The starting design is a 66-residue minibinder that lays two helices against its target, the Vibrio UPF0231 protein DLR70_12980.

Target sequence: MEFEFIKNTLLGEYAVRCNMEHQIVGRWLQEEIGQDLDKLNQVLVLIDKAEQSPAQEFLWTGREISLLVQGDEITVQDNALAYESEHELETDFALYDSESIAACGREDFVALLTQWQSFIQNQGRL

Starting binder: PNFSERSVLEQEIMVAILRKRVAMLAEKVKKDPGSENLQKKYDHFAVRLARYVVKLKMLQAALAAQ

The two are predicted to dock like this:
């Protein structure tokens, strides 16, 4: 997973850009966590618990994007996936859900979060 | 474009994609008005579209003020 952190001077916000396959991961970090380091730490604690209990699934529910954590795999998924019908046409799924879900390894995801924390705490210095 | 112009352009693209998705979901809801799942999916993306439109207007105003 490749990512870049940007200080957006227009609104004084920080942005996250990820590679194409992980765009929803960048959206999650930017829109669900943002500069809320308490939420970021809650996610890190959840990931640590999942490593220690690999058979158990852990859910972190966001406003629009949620995490499913099991063992060393983090799945970042759009909450809209809970509203899919079983028999929707393939074209609907393929065309409109291409950025609805991504999987990421624990180490890559923890590296993303710890580097984001450092970036925010250093006011945009990497 | 610079980072400021790129931020506006990226948000414009996301709004355009969401408008198309909301329009398609509106048509699906018309064809199957009893589907709770379709209605929830429509509401979800309509709320996201509204939020993204507000952010686009804020970005455009901030760019114009530079």
């Amino acid at each position: 997973m490749e990512f870049e952190f940007i200080k957006n001077t227009l609104l004084g916000e920080y942005a996250v850009r990820c590679n194409m396959e992980h765009q929803i991961v960048g959206r999650w970090l930017q829109e669900e966590i943002g500069q809320d380091l308490d939420k970021l730490n809650q996610v890190l604690v959840l990931i640590d618990k999942a490593e220690q209990s690999p058979a158990q699934e852990f859910l972190w529910t966001g406003r629009e994007i949620s995490l499913l954590v099991q063992g060393d795999e983090i799945t970042v998924q759009d909450n809209a996936l809970a509203y899919e019908s079983e028999h929707e046409l393939e074209t609907d799924f393929a065309l409109y859900d291409s950025e609805s879900i991504a999987a990421c390894g624990r180490e890559d995801f923890v590296a993303l979060l710890t580097q984001w924390q450092s970036f925010i705490q250093n006011q945009g210095r990497l | 474009p610079n980072f400021s112009e790129r931020s506006v352009l990226e948000q414009e693209i996301m709004v355009a994609i969401l408008r198309k998705r909301v329009a398609m979901l509106a048509e699906k809801v018309k064809k199957d008005p009893g589907s709770e799942n379709l209605q929830k999916k429509y509401d979800h993306f309509a709320v996201r579209l509204a939020r993204y439109v507000v952010k686009l207007k804020m970005l455009q105003a901030a760019l114009a003020a530079q």

Helix 1 meets the target's strand residues Ile6, Asn8 and Arg17. Helix 2 runs from the target's Tyr83, across a largely acidic patch, to its Leu10 loop. All structures and binding changes here are predicted rather than measured. Each variant makes one swap in the parent sequence, the best binder so far.

## Variant 1

Could swapping arginine 48 to glutamate weaken the interaction with the target?

Result: Yes, it is predicted to weaken it greatly. Arg48, on helix 2, forms salt bridges with the target's Glu64 and Asp78, despite lying near its Arg27. The variant cannot be placed reliably, probably because glutamate brings negative charge to those acids.

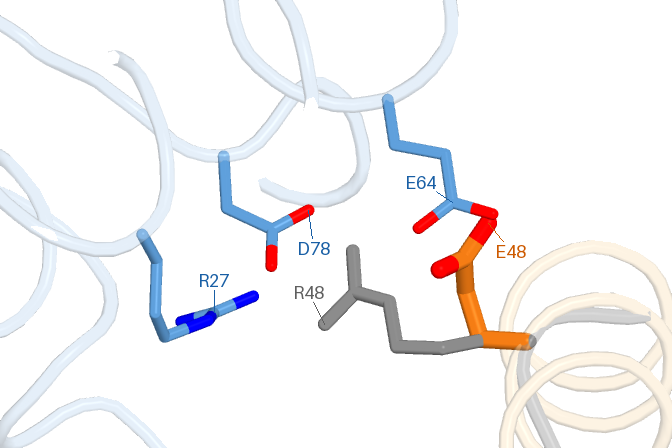
Arginine 48 (gray) to glutamate (orange), overlaid on the parent's pose, with target Arg27, Glu64 and Asp78 in blue. Here and below, any dashes link polar atoms that lie close in one sampled model; a bond that most other predictions lack is treated as absent in the text.

## Variant 2

Rank lysine 41 to threonine against the parent sequence: which binds more strongly?

Result: Neither; they are predicted to be about equivalent, so the parent stays. On helix 2, Lys41 rests against target Tyr83 and pairs with Glu84 and Glu88, whereas threonine only grazes Tyr83 and Leu89. A new salt bridge from binder Arg21 to target Glu99 may compensate.

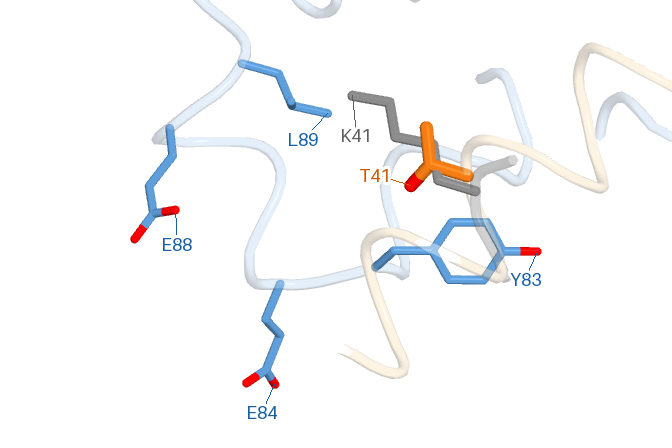
Lysine 41 to threonine, with target Tyr83, Glu84, Glu88 and Leu89.

## Variant 3

If lysine 55 were swapped to alanine, would binding suffer?

Result: Yes, predicted binding suffers badly. Lys55, on helix 2, forms a salt bridge with target Glu13. Alanine has neither the charge nor the reach, which may be why no dependable binding arrangement emerges.

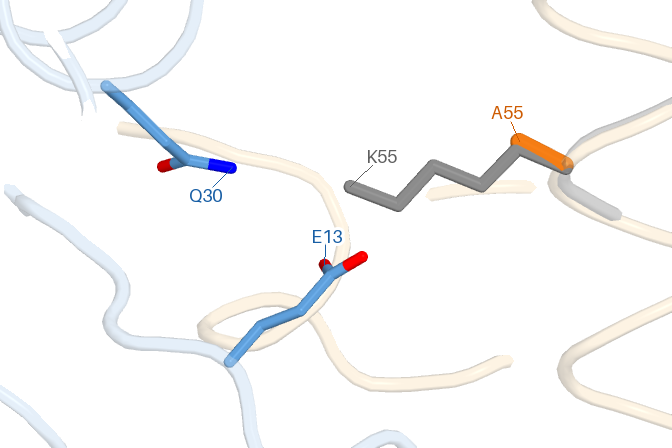
Lysine 55 to alanine, overlaid on the parent's pose, with target Glu13 and Gln30.

## Variant 4

Could swapping phenylalanine 3 to glutamate weaken the interaction?

Result: Unlikely; it is expected to strengthen it. Like phenylalanine, glutamate at this helix 1 position lies against target Ile6, but it adds a salt bridge to Arg17, plausibly the source of the gain. Binder Arg6 also comes to rest against that arginine. This variant becomes the parent sequence.

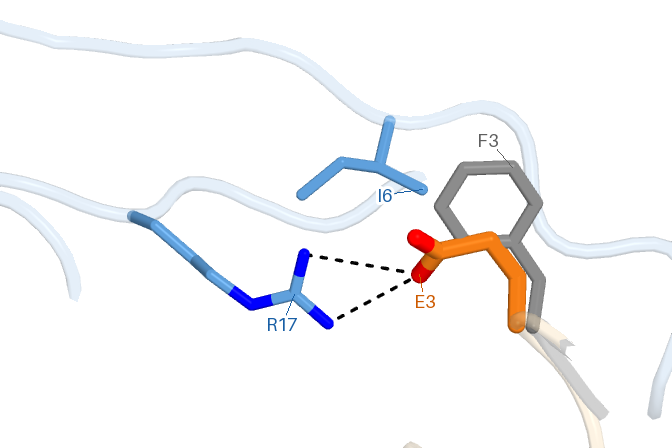
Phenylalanine 3 to glutamate, with target Ile6 and Arg17.

## Variant 5

Which binds more strongly, glutamate 10 to phenylalanine or the parent sequence?

Result: The parent, by a wide predicted margin. Glu10, on helix 1, also pairs with target Arg17. A neutral ring cannot form that salt bridge, which may explain why the variant's placement becomes uncertain.

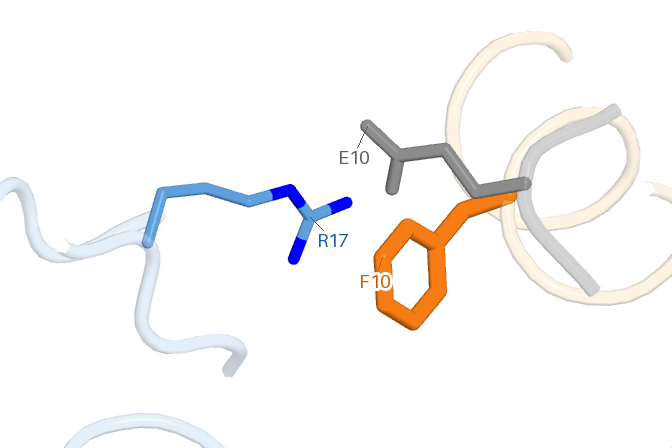
Glutamate 10 to phenylalanine, with target Arg17.

## Variant 6

If serine 4 were swapped to proline, would binding suffer?

Result: Yes, modelled binding suffers. Both residues touch target Leu10, but the binder shifts position. Proline's rigid backbone may alter the start of helix 1.

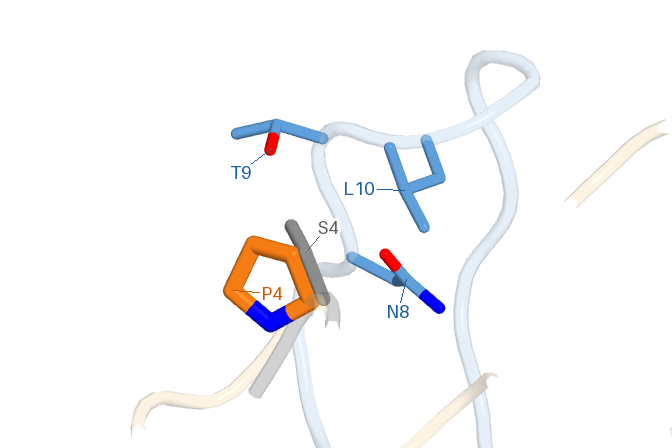
Serine 4 to proline, with target Asn8, Thr9 and Leu10.

## Variant 7

Could swapping arginine 51 to aspartate weaken the interaction?

Result: Yes, a large loss is predicted. Arg51, on helix 2, bridges to target Glu31 and Glu64 while lying against the like-charged Arg63. With aspartate, no convincing complex emerges, suggesting that the target's acids repel it.

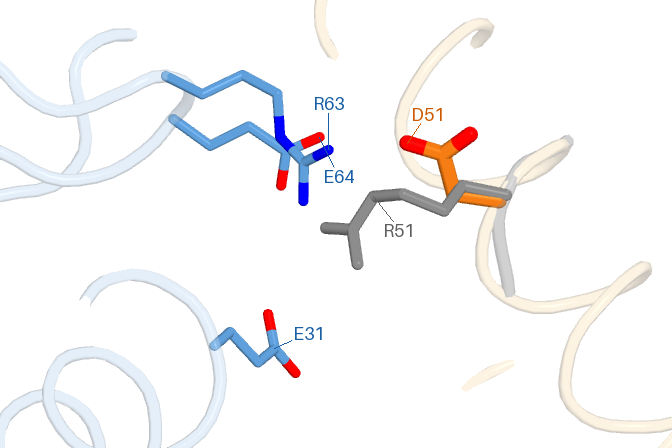
Arginine 51 to aspartate, overlaid on the parent's pose, with target Glu31, Arg63 and Glu64.

## Variant 8

Rank alanine 62 to tyrosine against the parent sequence: which binds more strongly?

Result: The parent is predicted to bind more strongly. Ala62, late in helix 2, nestles against target Leu10, whereas tyrosine only brushes Thr9. The ring may be too bulky for alanine's spot.

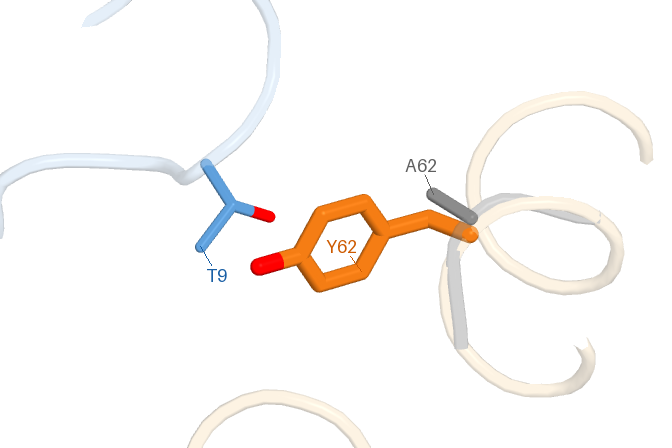
Alanine 62 to tyrosine, with the parent overlaid on the new pose, beside target Thr9.

## Variant 9

If leucine 63 were swapped to arginine, would binding suffer?

Result: Yes, computed binding falls sharply. In the parent, Leu63 near the end of helix 2 only skims target Leu10, yet arginine leaves the binder without a reliable placement. So light a contact does not explain so large a loss.

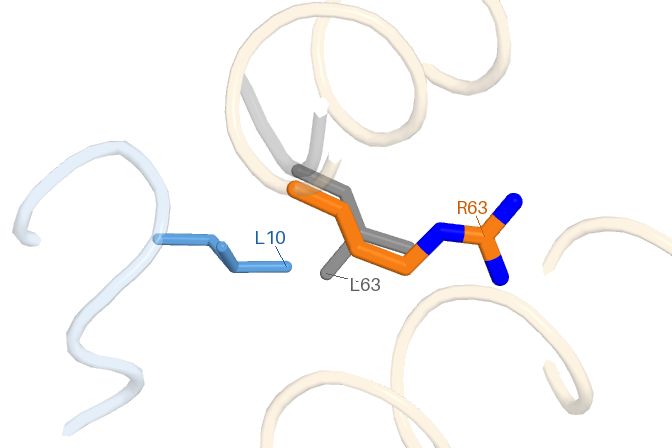
Leucine 63 to arginine, with target Leu10.

## Variant 10

Could swapping serine 7 to phenylalanine weaken the interaction?

Result: Unlikely; stronger binding is predicted. Ser7, on helix 1, hydrogen-bonds to target Asn8, while phenylalanine spreads across Ile6, Asn8 and Ala15. Covering this partly nonpolar strand surface seems to outweigh losing both the hydrogen bond and binder Glu3's contact with target Ile6. Phe7 joins Glu3 in the parent sequence.

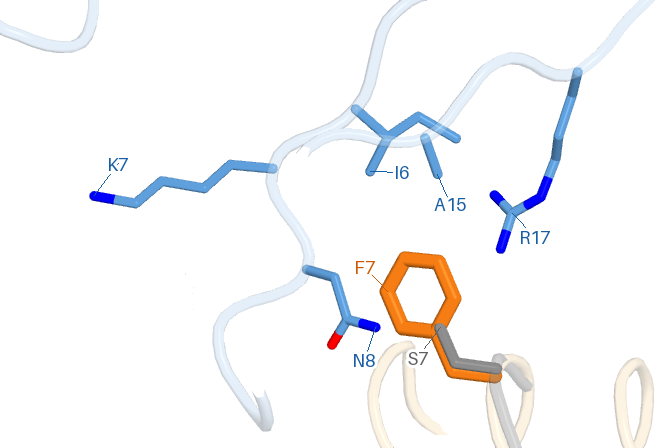
Serine 7 to phenylalanine, with target Ile6, Lys7, Asn8, Ala15 and Arg17.

## Variant 11

Which binds more strongly, valine 47 to isoleucine or the parent sequence?

Result: Neither; predicted binding is similar, and the parent stays. Val47, on helix 2, hardly reaches target Glu64, and isoleucine makes no lasting contact. Binder Lys41 picks up a salt bridge to target Glu88, without evident benefit.

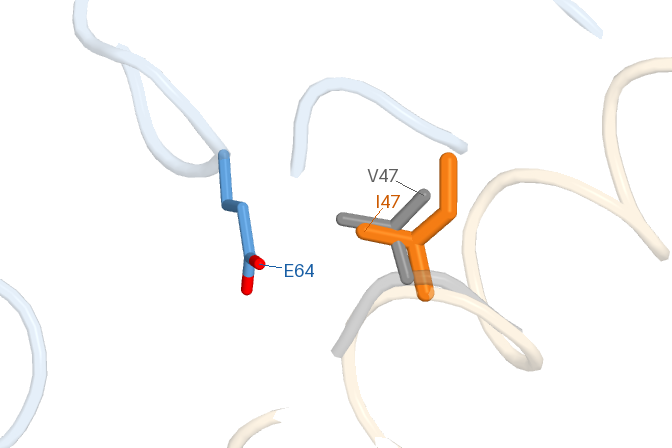
Valine 47 to isoleucine, with target Glu64.

## Variant 12

If tyrosine 52 were swapped to phenylalanine, would binding suffer?

Result: Yes, binding is expected to suffer. Tyr52, on helix 2, leans on target Glu31 and hydrogen-bonds to it. Phenylalanine lacks the hydroxyl and keeps only a faint contact, suggesting that the bond holds the ring in place.

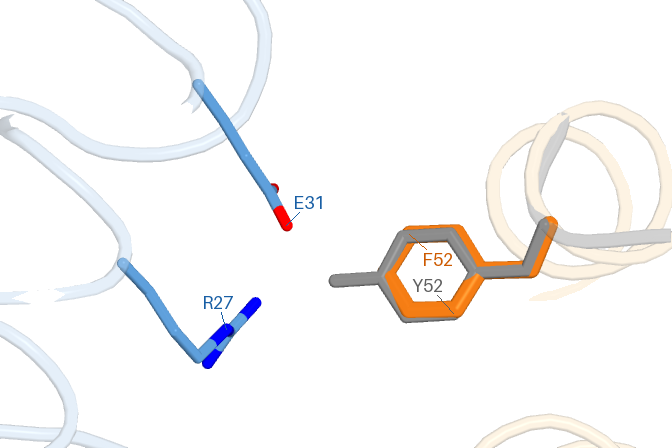
Tyrosine 52 to phenylalanine, with target Arg27 and Glu31.

## Variant 13

Could swapping valine 8 to leucine weaken the interaction?

Result: Unlikely; it is predicted to stay similar, and the swap is not kept. Val8, on helix 1, just grazes target Leu10 and leucine finds no consistent partner, so little seems to be at stake.

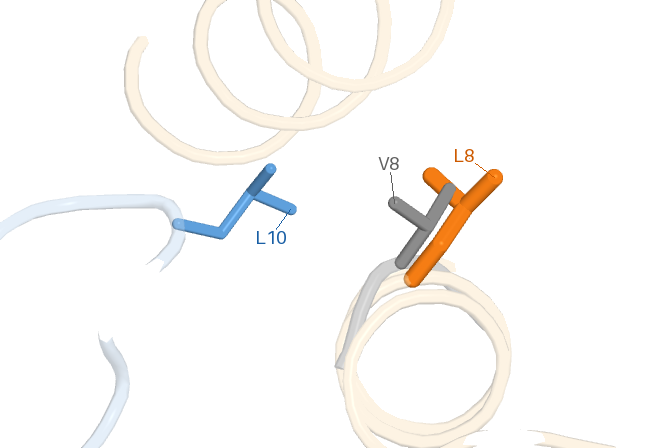
Valine 8 to leucine, with target Leu10.

## Variant 14

Rank leucine 59 to aspartate against the parent sequence: which binds more strongly?

Result: The parent has the stronger computed binding. Leu59, on helix 2, sits against target Leu10 and Leu11. Aspartate keeps only Leu11 and brings negative charge near target Glu13, probably a poor trade. Binder Lys55 and Met58 also lose target Leu11, while binder Phe7 moves from target Asn8 to Leu11 and Glu13, and binder Ser4 gains a hydrogen bond to that asparagine.

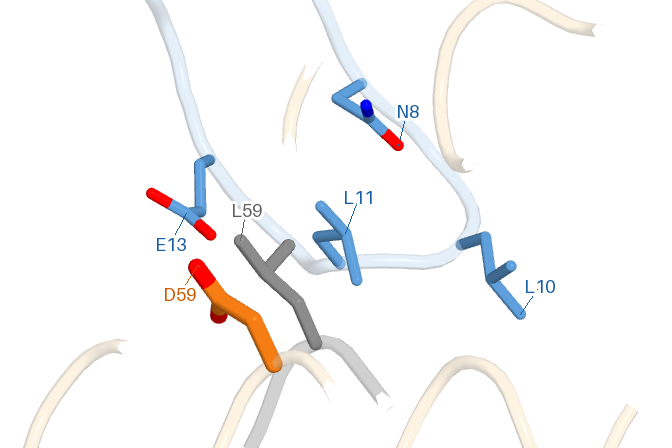
Leucine 59 to aspartate, with target Asn8, Leu10, Leu11 and Glu13.

## Variant 15

If glutamate 10 were swapped to glutamine, would binding suffer?

Result: Yes, predicted binding suffers severely. The salt bridge to target Arg17 dwindles to a slight touch. Glutamine is about glutamate's size but neutral, so lost charge is the likeliest explanation both here and for phenylalanine at this position.

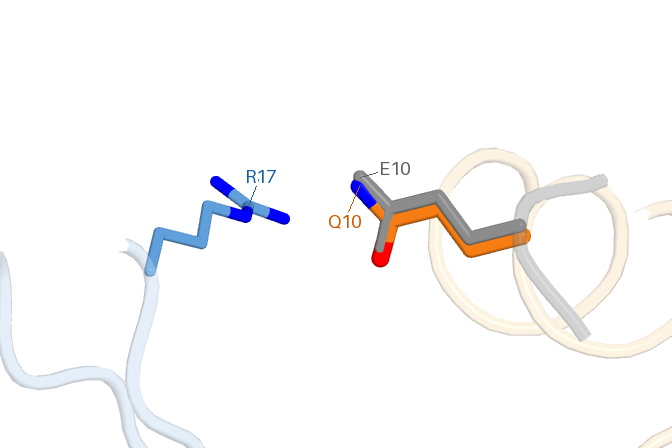
Glutamate 10 to glutamine, with target Arg17.

## Variant 16

Could swapping arginine 51 to glutamate weaken the interaction?

Result: Yes, the modelled interaction is far weaker. The salt bridges to target Glu31 and Glu64 vanish, and the new acid sits near Glu64. Binder Tyr52 stops pressing against target Glu31, although binder Lys41 gains a bridge to target Glu88. As with the shorter aspartate, reversed charge appears responsible.

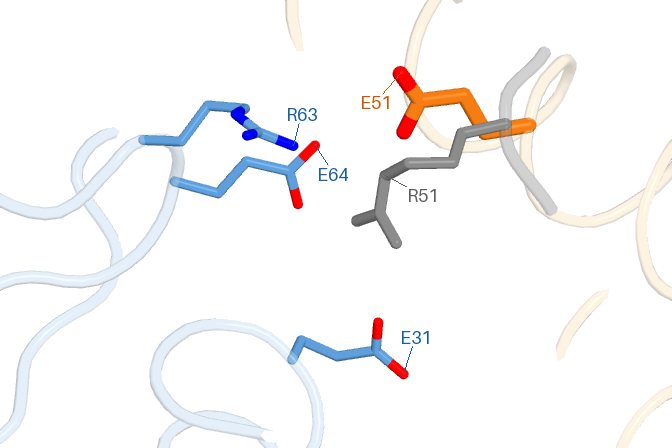
Arginine 51 to glutamate, with target Glu31, Arg63 and Glu64.

## Variant 17

Which binds more strongly, methionine 14 to glutamate or the parent sequence?

Result: The variant is predicted to be stronger, and the swap is kept. Met14, on helix 1, has no stable contact with the target, whereas glutamate forms a salt bridge to its helical Arg27. The gain probably comes from this added charge pair.

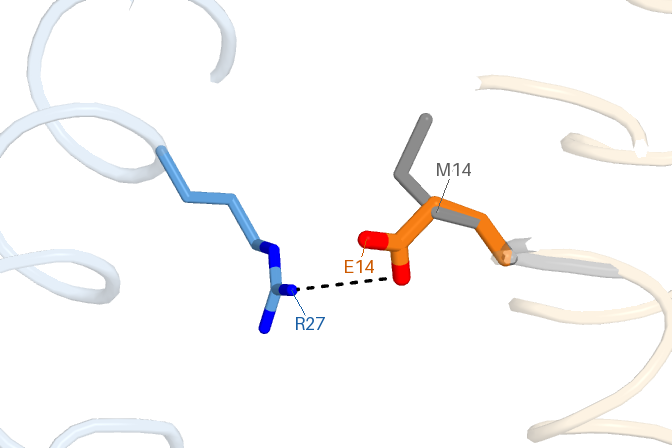
Methionine 14 to glutamate, with target Arg27.

## What the target wants

The best design combines phenylalanine 3 to glutamate, serine 7 to phenylalanine and methionine 14 to glutamate, and is predicted to bind far better than the start, with a confidently modelled interface.

Final binder: PNESERFVLEQEIEVAILRKRVAMLAEKVKKDPGSENLQKKYDHFAVRLARYVVKLKMLQAALAAQ

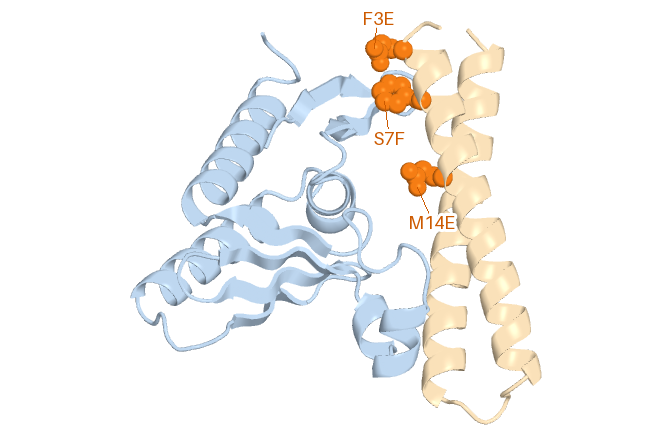
The final complex, with the target pale blue, the binder pale orange and the changed side chains as orange spheres.

On helix 1, the predictions favor acids facing the target's arginines: Glu3 and Glu10 for Arg17, and Glu14 for Arg27. They also favor an aromatic ring at position 7, over target Ile6, Asn8 and Ala15.

On helix 2, they favor positive side chains at 48, 51 and 55, facing target Asp78, Glu64, Glu31 and Glu13, and a tyrosine hydroxyl at 52. Beside the target's Leu10 loop, they prefer leucine at 59 and 63 and a small alanine at 62.

Binder positions 8, 41 and 47 tolerate the swaps tried. The predictions argue against removing the charge at 10 or 55, reversing it at 48 or 51, adding it at 59 or 63, and placing proline at 4 or a bulky ring at 62.